# Side-chain replacements in a minibinder against a Nocardioides DUF402 protein

The target is a DUF402 domain-containing protein from Nocardioides, or possibly one domain of it.

Target sequence: MADPFAVGSPVRVREVLHGAEWASWDERVLADDGTLLVTVKPAGTAMHFPPHPVPHPWGHLEAWQGTTVLKQRRAGDWYSVWRFFDAAGRALSTYVNFETPVVRTADGVDVNDLQLDVVVELDGTWRWKDVQHLAPSLASGRITSEELLATLAAAAEVADLLERDDRWWAPWDEWSPQDGTL

Starting minibinder sequence: MTAMEKLEALYEKYKNQADGATLFLADLKKIDETAEGEEEIQLVIVAPAYFMEIIDNAREIEKKERAQQ

The two are predicted to dock like this:
Amino acid sequence: MADPFAVGSPVRVREVLHGAEWASWDERVLADDGTLLVTVKPAGTAMHFPPHPVPHPWGHLEAWQGTTVLKQRRAGDWYSVWRFFDAAGRALSTYVNFETPVVRTADGVDVNDLQLDVVVELDGTWRWKDVQHLAPSLASGRITSEELLATLAAAAEVADLLERDDRWWAPWDEWSPQDGTL
Amino acid sequence: MTAMEKLEALYEKYKNQADGATLFLADLKKIDETAEGEEEIQLVIVAPAYFMEIIDNAREIEKKERAQQ
């Protein structure tokens, strides 16, 4: 069991690509039991993009814009669940972001994005997003074949969870940024 | 068989099965583990679109089964 981060404290999220920091920012801990880490990234969160051979798609941003993002990460999963909120605090769509299993560090977590998403709409319908990026990402070495196969396995698991309406992330559905609950 | 022919055969085998994605992935992993040259690696590169279609087909099968209940 990993040592939990304290509720209300910052967690440094690092995206690590090819052994080097690709991006980083702080998120605030809402809950952590060592297995499930729940954090929030508000609009305005400062973002850092150190020099890296691969350009970051957000690398032109100094700060996260437009939305607040609630993120739920379970140990060992090859995905995390993100719920977006607009400036008025109204819930938007949910993303299942496929990524390497979270690695806990002294002050945060390391992850690497695996190019695939599922978009879950407010009405519960869902669709794949960015499937077309998987093959070029493997071909260029952005992801390994082992990471691709793990991504596909996680995609099948998530599809099964969504079709069975067995959404482990659902207890946080009533949370909103305007509640301010910590 | 070429990598593309192998991939098409895997897709045809599993495209209409409710558990087809799991079975497709198991067979794809065996190909990757055997490491039989660049052709087998190329098969893994082009597989994602077929895999997602198998998942989508299984969704349609399940929807039809629920509608019949």

Every structure and binding effect described here is computed rather than measured.

1. True or false: Ala21→Val + Asp56→Leu + Glu62→Asn would boost the binder's predicted affinity? In the starting design, our first reference, Ala21 grazes target Ala156, Asp56 hydrogen-bonds to target Trp128, and Glu62 sits near the like-charged target Glu163. False; predicted affinity goes down. The mutant cannot be placed on the target with confidence, so its contacts offer no explanation. Losing the Asp56 hydrogen bond is one possible cause.

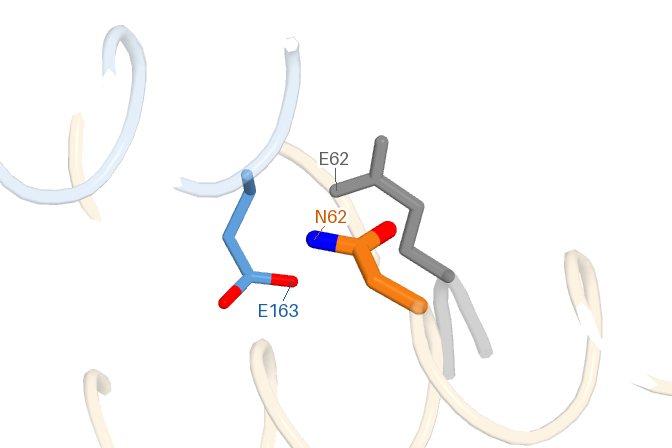
Glu62→Asn beside target Glu163, with the old side chain in gray, the new one in orange and the target in blue. Only one of the repeated predictions is pictured each time, with dashes for its possible hydrogen bonds; only those that persist from model to model count as bonds in the text.

2. What's the predicted binding outcome of Pro48→Thr? This proline, in the binder's third helix, rests against target Leu134 and Leu148. The answer is a large improvement, and the mutant becomes the reference. Thr48 keeps Leu134 and trades Leu148 for Leu152. Binder Glu40, Ile41 and Phe51 gain contacts with target Ser145, Leu138 and Ala155 respectively, while binder Met52 leaves target Leu116. Proline cannot donate a backbone hydrogen bond, so replacing it probably lets the helix settle more evenly against the target.

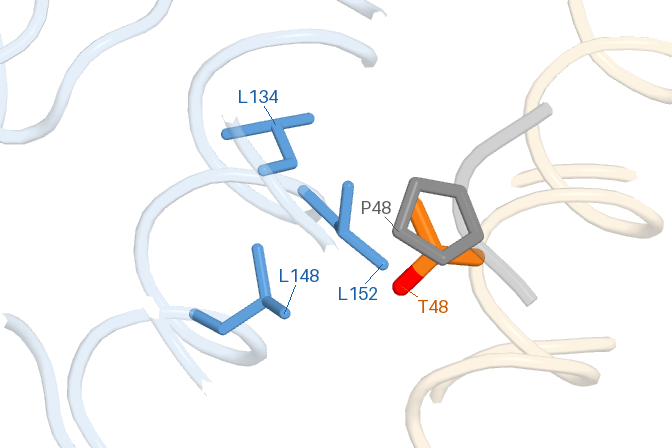
Pro48→Thr with target Leu134, Leu148 and Leu152.

3. Does Phe51→Val + Met52→Ile + Glu62→Tyr give better predicted affinity than the reference has? Phe51 lies against target Leu152, Ala155 and Ala156, Met52 meets target Trp128 and Val131, and Glu62 just brushes target Glu163. Yes, predicted affinity is better, and all three replacements carry forward. Val51 keeps only Leu152 and Ile52 only Trp128, but Tyr62 hydrogen-bonds to target Asp160 and leans on target Glu163 and Arg164. Binder Ile55 shifts from target Ala159 to Ala155, and binder Leu28 and Asp32 leave target Leu149. Swapping a negative charge for tyrosine beside an acidic patch plausibly helps, though no replacement can be credited separately.

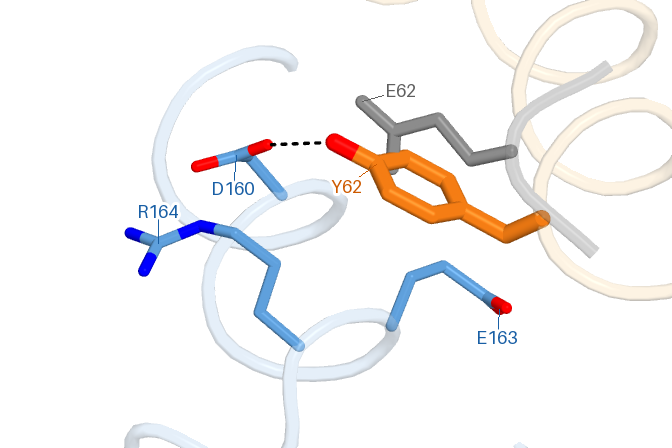
Glu62→Tyr with target Asp160, Glu163 and Arg164.

4. Is the Ile41→Ser + Ile52→Arg + Ile55→Val mutant predicted to be the better binder? Ile41 touches target Leu138, Ile52 touches target Trp128, and Ile55 nestles among target Trp128, Ala155 and Ala156. No, it is predicted to be worse. Ser41 makes only glancing contacts, Arg52 moves to target Val131, and Val55 meets target Trp126 and Trp128 but neither alanine. Binder Asp56 loses its hydrogen bond, and binder Thr48 loses target Leu134. Poorer coverage of this hydrophobic surface is the likely cost.

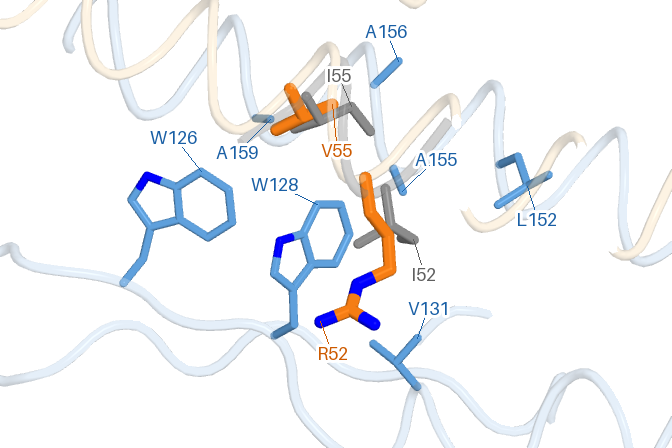
Ile55→Val + Ile52→Arg amid target residues including Trp126, Trp128, Val131, Ala155 and Ala156.

5. Is predicted binding better after Val44→Trp + Thr48→Met + Arg59→Trp, or not? Val44 sits against target Leu138, Leu148 and Leu149, and Thr48 against target Leu134 and Leu152. Arg59 touches target Trp126 and Glu163, hydrogen-bonding to the former's backbone and forming a salt bridge with the latter. It is not; the prediction is far worse. Trp44 and Met48 keep those leucine contacts, but Trp59 gives up both polar links, despite a new backbone hydrogen bond with Glu163. Binder Tyr62 also loses target Asp160 and Arg164. Added bulk and lost polar pairing may both contribute.

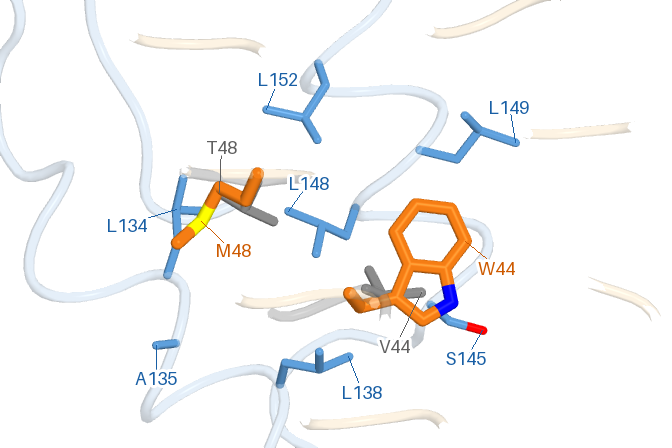
Val44→Trp + Thr48→Met amid target residues including Leu134, Leu138, Leu148, Leu149 and Leu152.

6. What's the verdict on Ala18→Ile: a help, a hindrance, or neither for predicted binding? Ala18 lies in a binder loop and has no lasting contact with the target. Neither, really, so the reference stays. Ile18 only skims target Asp160, and binder Ile52 picks up target Leu152, apparently too little to matter.

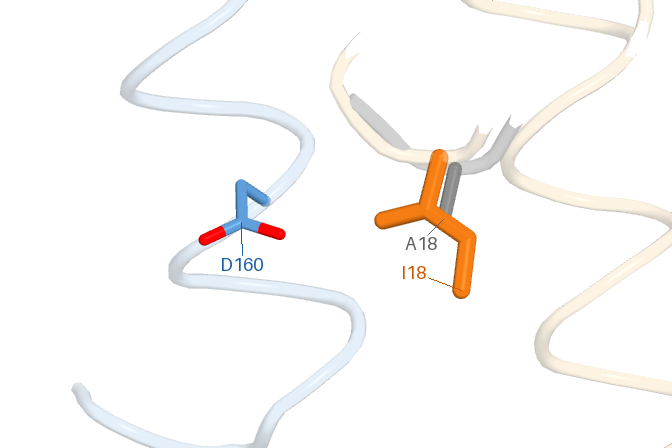
Ala18→Ile near target Asp160.

7. True or false: Arg59→Lys would raise predicted affinity? Arg59 links the backbone of target Trp126 to the charged side chain of target Glu163. False; predicted affinity stays level, and arginine remains. Lys59 still touches both residues and keeps the backbone hydrogen bond, though not the salt bridge. This suggests that a long, positive hydrogen-bond donor is enough here.

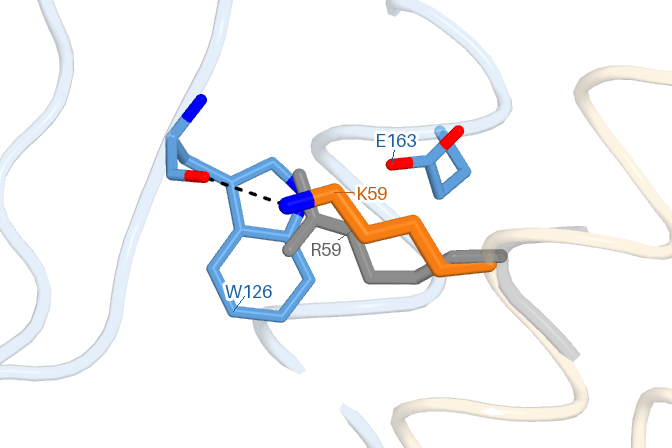
Arg59→Lys with target Trp126 and Glu163.

8. What happens to predicted binding with Ile55→Phe? Ile55 fills the space beside target Trp128, Ala155 and Ala156. The result is a large reduction. Phe55 touches the same residues, but its binder neighbors suffer: Ile52 and Asp56 lose their hold on Trp128, and Arg59 no longer rests against target Glu163. The rigid ring is probably too large for the space and pushes nearby contacts apart.

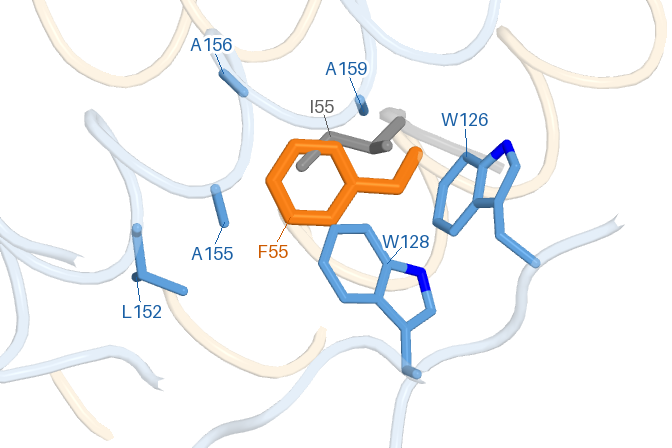
Ile55→Phe amid target residues including Trp128, Ala155 and Ala156.

9. Does Ile41→Lys give better predicted affinity than the reference has? Ile41, early in the third helix, leans on target Leu138. No, predicted affinity is about equal, and isoleucine stays. Lys41 keeps that contact, presumably through the hydrocarbon part of its side chain, leaving its charge free to face water.

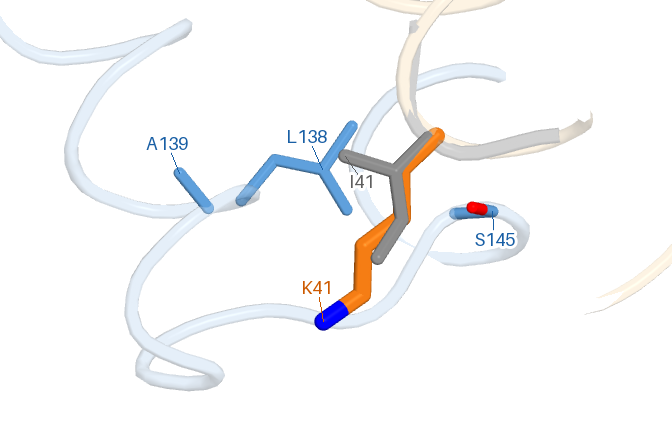
Ile41→Lys with target Leu138, Ala139 and Ser145.

10. Is the Ile41→Trp + Ile52→Tyr + Arg59→Ile mutant predicted to be the better binder? Ile41 meets target Leu138, Ile52 meets target Trp128, and Arg59 bonds to target Trp126 and Glu163. No, it is predicted to be far worse. Trp41 shifts to target Ala139, and Tyr52 spreads over target Trp128, Val131 and Leu152. Ile59 touches arginine's partners but loses the polar links. Binder Asp56 loses its hydrogen bond too, while binder Thr48 and Ile55 shed contacts. The tyrosine's wider reach seems unable to offset these losses.

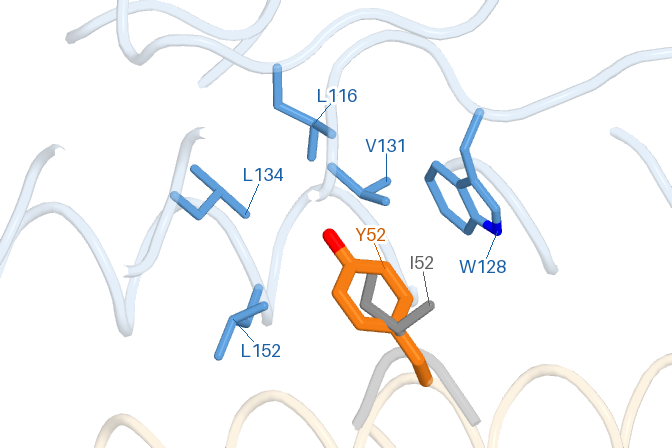
Ile52→Tyr with target Leu116, Trp128, Val131, Leu134 and Leu152.

11. Is predicted binding better after Glu8→Arg, or not? Glu8 sits in the binder's first helix, without a regular partner on the target. Not better; the prediction is essentially unchanged, and the reference stands. Arg8 finds no partner either, which probably explains why reversing the charge matters so little.

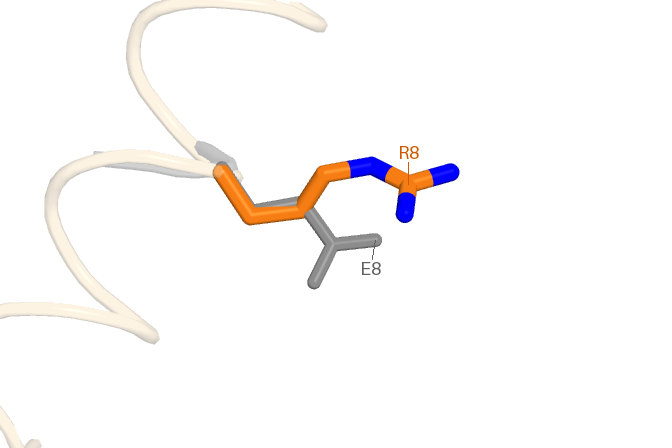
Glu8→Arg, with no target residue near enough to be drawn.

12. Is Tyr62→Arg a help, a hindrance, or neither for predicted binding? Tyr62 hydrogen-bonds to target Asp160 and lies along target Glu163 and Arg164. Neither, really, and tyrosine is kept. Arg62 forms a salt bridge with Asp160 and still touches Glu163, but brings its positive charge close to Arg164. Attraction and repulsion may roughly cancel.

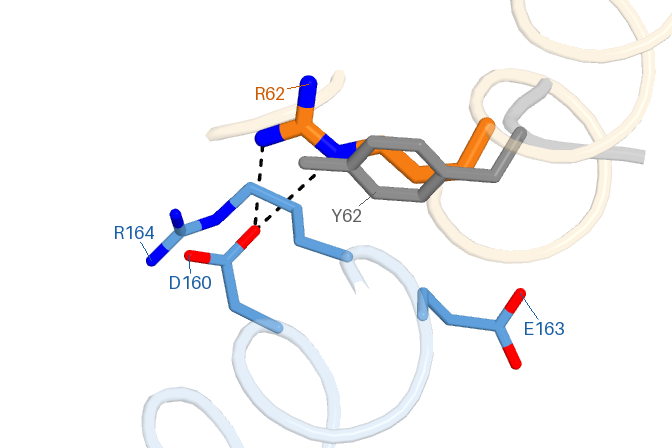
Tyr62→Arg with target Asp160, Glu163 and Arg164.

13. True or false: Arg59→Phe would boost predicted affinity? Arg59 offers both packing and polar bonds to target Trp126 and Glu163. False; predicted affinity goes down. Phe59 merely rests against Glu163, and binder Tyr62 slips off target Arg164. Since lysine manages without the salt bridge, the likelier causes are the lost hold on Trp126 and the missing positive charge.

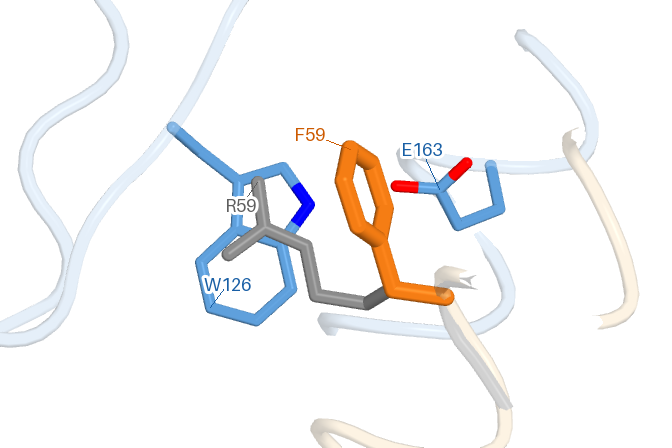
Arg59→Phe with target Trp126 and Glu163.

14. What's the predicted binding outcome of Ile41→Val + Arg59→Lys + Ala67→Glu? Ile41 touches target Leu138, Arg59 spans target Trp126 and Glu163, and Ala67 has no consistent target contact. There is no meaningful shift, so the reference stays. Val41 still reaches Leu138, Lys59 again keeps the backbone hydrogen bond without the salt bridge, and Glu67 remains unengaged. The interactions that matter appear to survive.

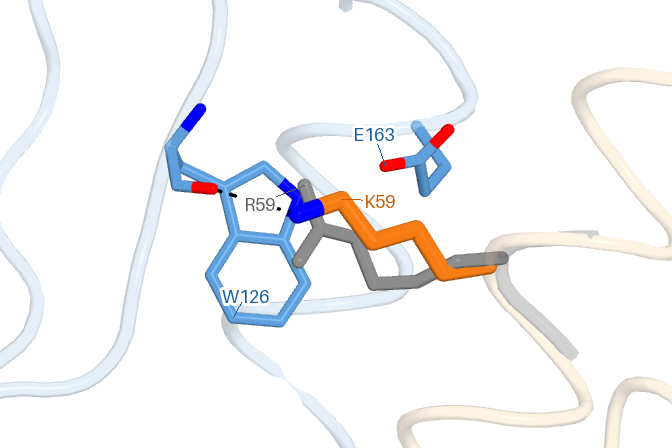
Arg59→Lys beside target Trp126 and Glu163.

15. Does Thr48→Leu + Val51→Ile + Tyr62→Leu give better predicted affinity than the reference has? Thr48 and Val51 share target Leu152, Thr48 also meets target Leu134, and Tyr62 engages target Asp160, Glu163 and Arg164. No, predicted affinity is much poorer. No reliable bound arrangement emerges, so any explanation is tentative. The larger side chains may crowd Leu152, and leucine's side chain cannot hydrogen-bond to Asp160.

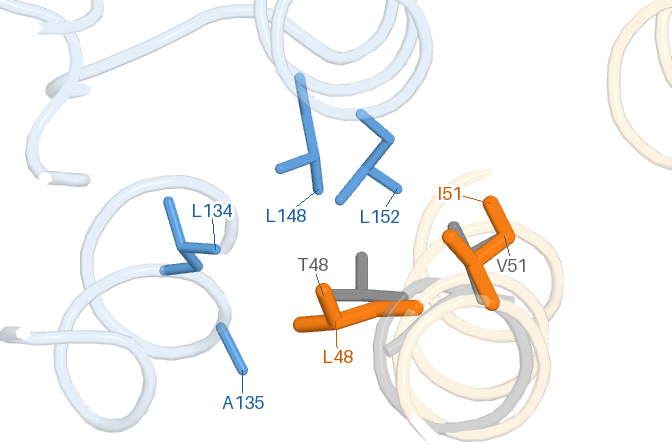
Thr48→Leu + Val51→Ile with target Leu134, Ala135, Leu148 and Leu152.

The best design overall is mutant 3, which differs from the start by Pro48→Thr + Phe51→Val + Met52→Ile + Glu62→Tyr. It is predicted to bind far better than the start, with a confidently modelled interface.

Its sequence: MTAMEKLEALYEKYKNQADGATLFLADLKKIDETAEGEEEIQLVIVATAYVIEIIDNAREIYKKERAQQ

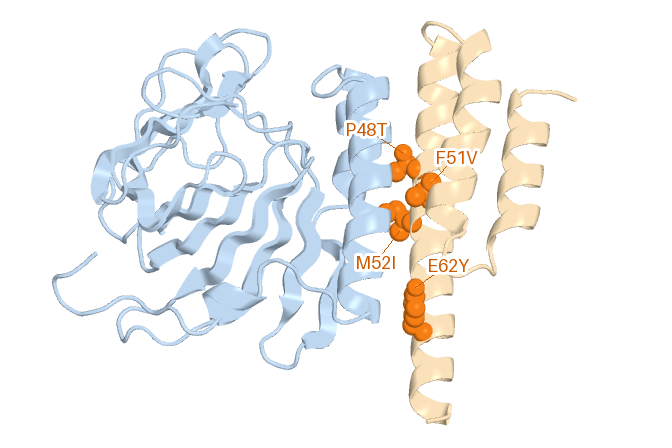
The final complex, with the target in pale blue, the binder in pale orange and the side chains that differ from the start as orange spheres.

The predictions favor an interface carried by the binder's third helix, supported by binder Leu25 against target Leu152 and Ala153. Along the hydrophobic stretch, they favor modest side chains: binder Val44, Thr48 and Val51 against the target's leucines, Ile45 against target Ala135, and Ile52 and Ile55 against target Trp128. Binder position 41 is more forgiving, with isoleucine, valine and lysine all reaching target Leu138.

Farther along, they favor polar partners. Binder position 59 suits arginine or lysine, bonded to the backbone of target Trp126, and position 62 suits tyrosine or arginine, paired with target Asp160. Binder Arg66 adds a salt bridge to target Glu163. The hydrogen bond from binder Asp56 to target Trp128 looks worth keeping, since several poorer mutants lose it, although none tests it alone.

The clearest things to avoid in the binder are proline at 48 and phenylalanine at 55 or 59. Combined replacements also caution, less directly, against extra bulk at 44, 48 and 52 and other hydrophobic side chains at 59.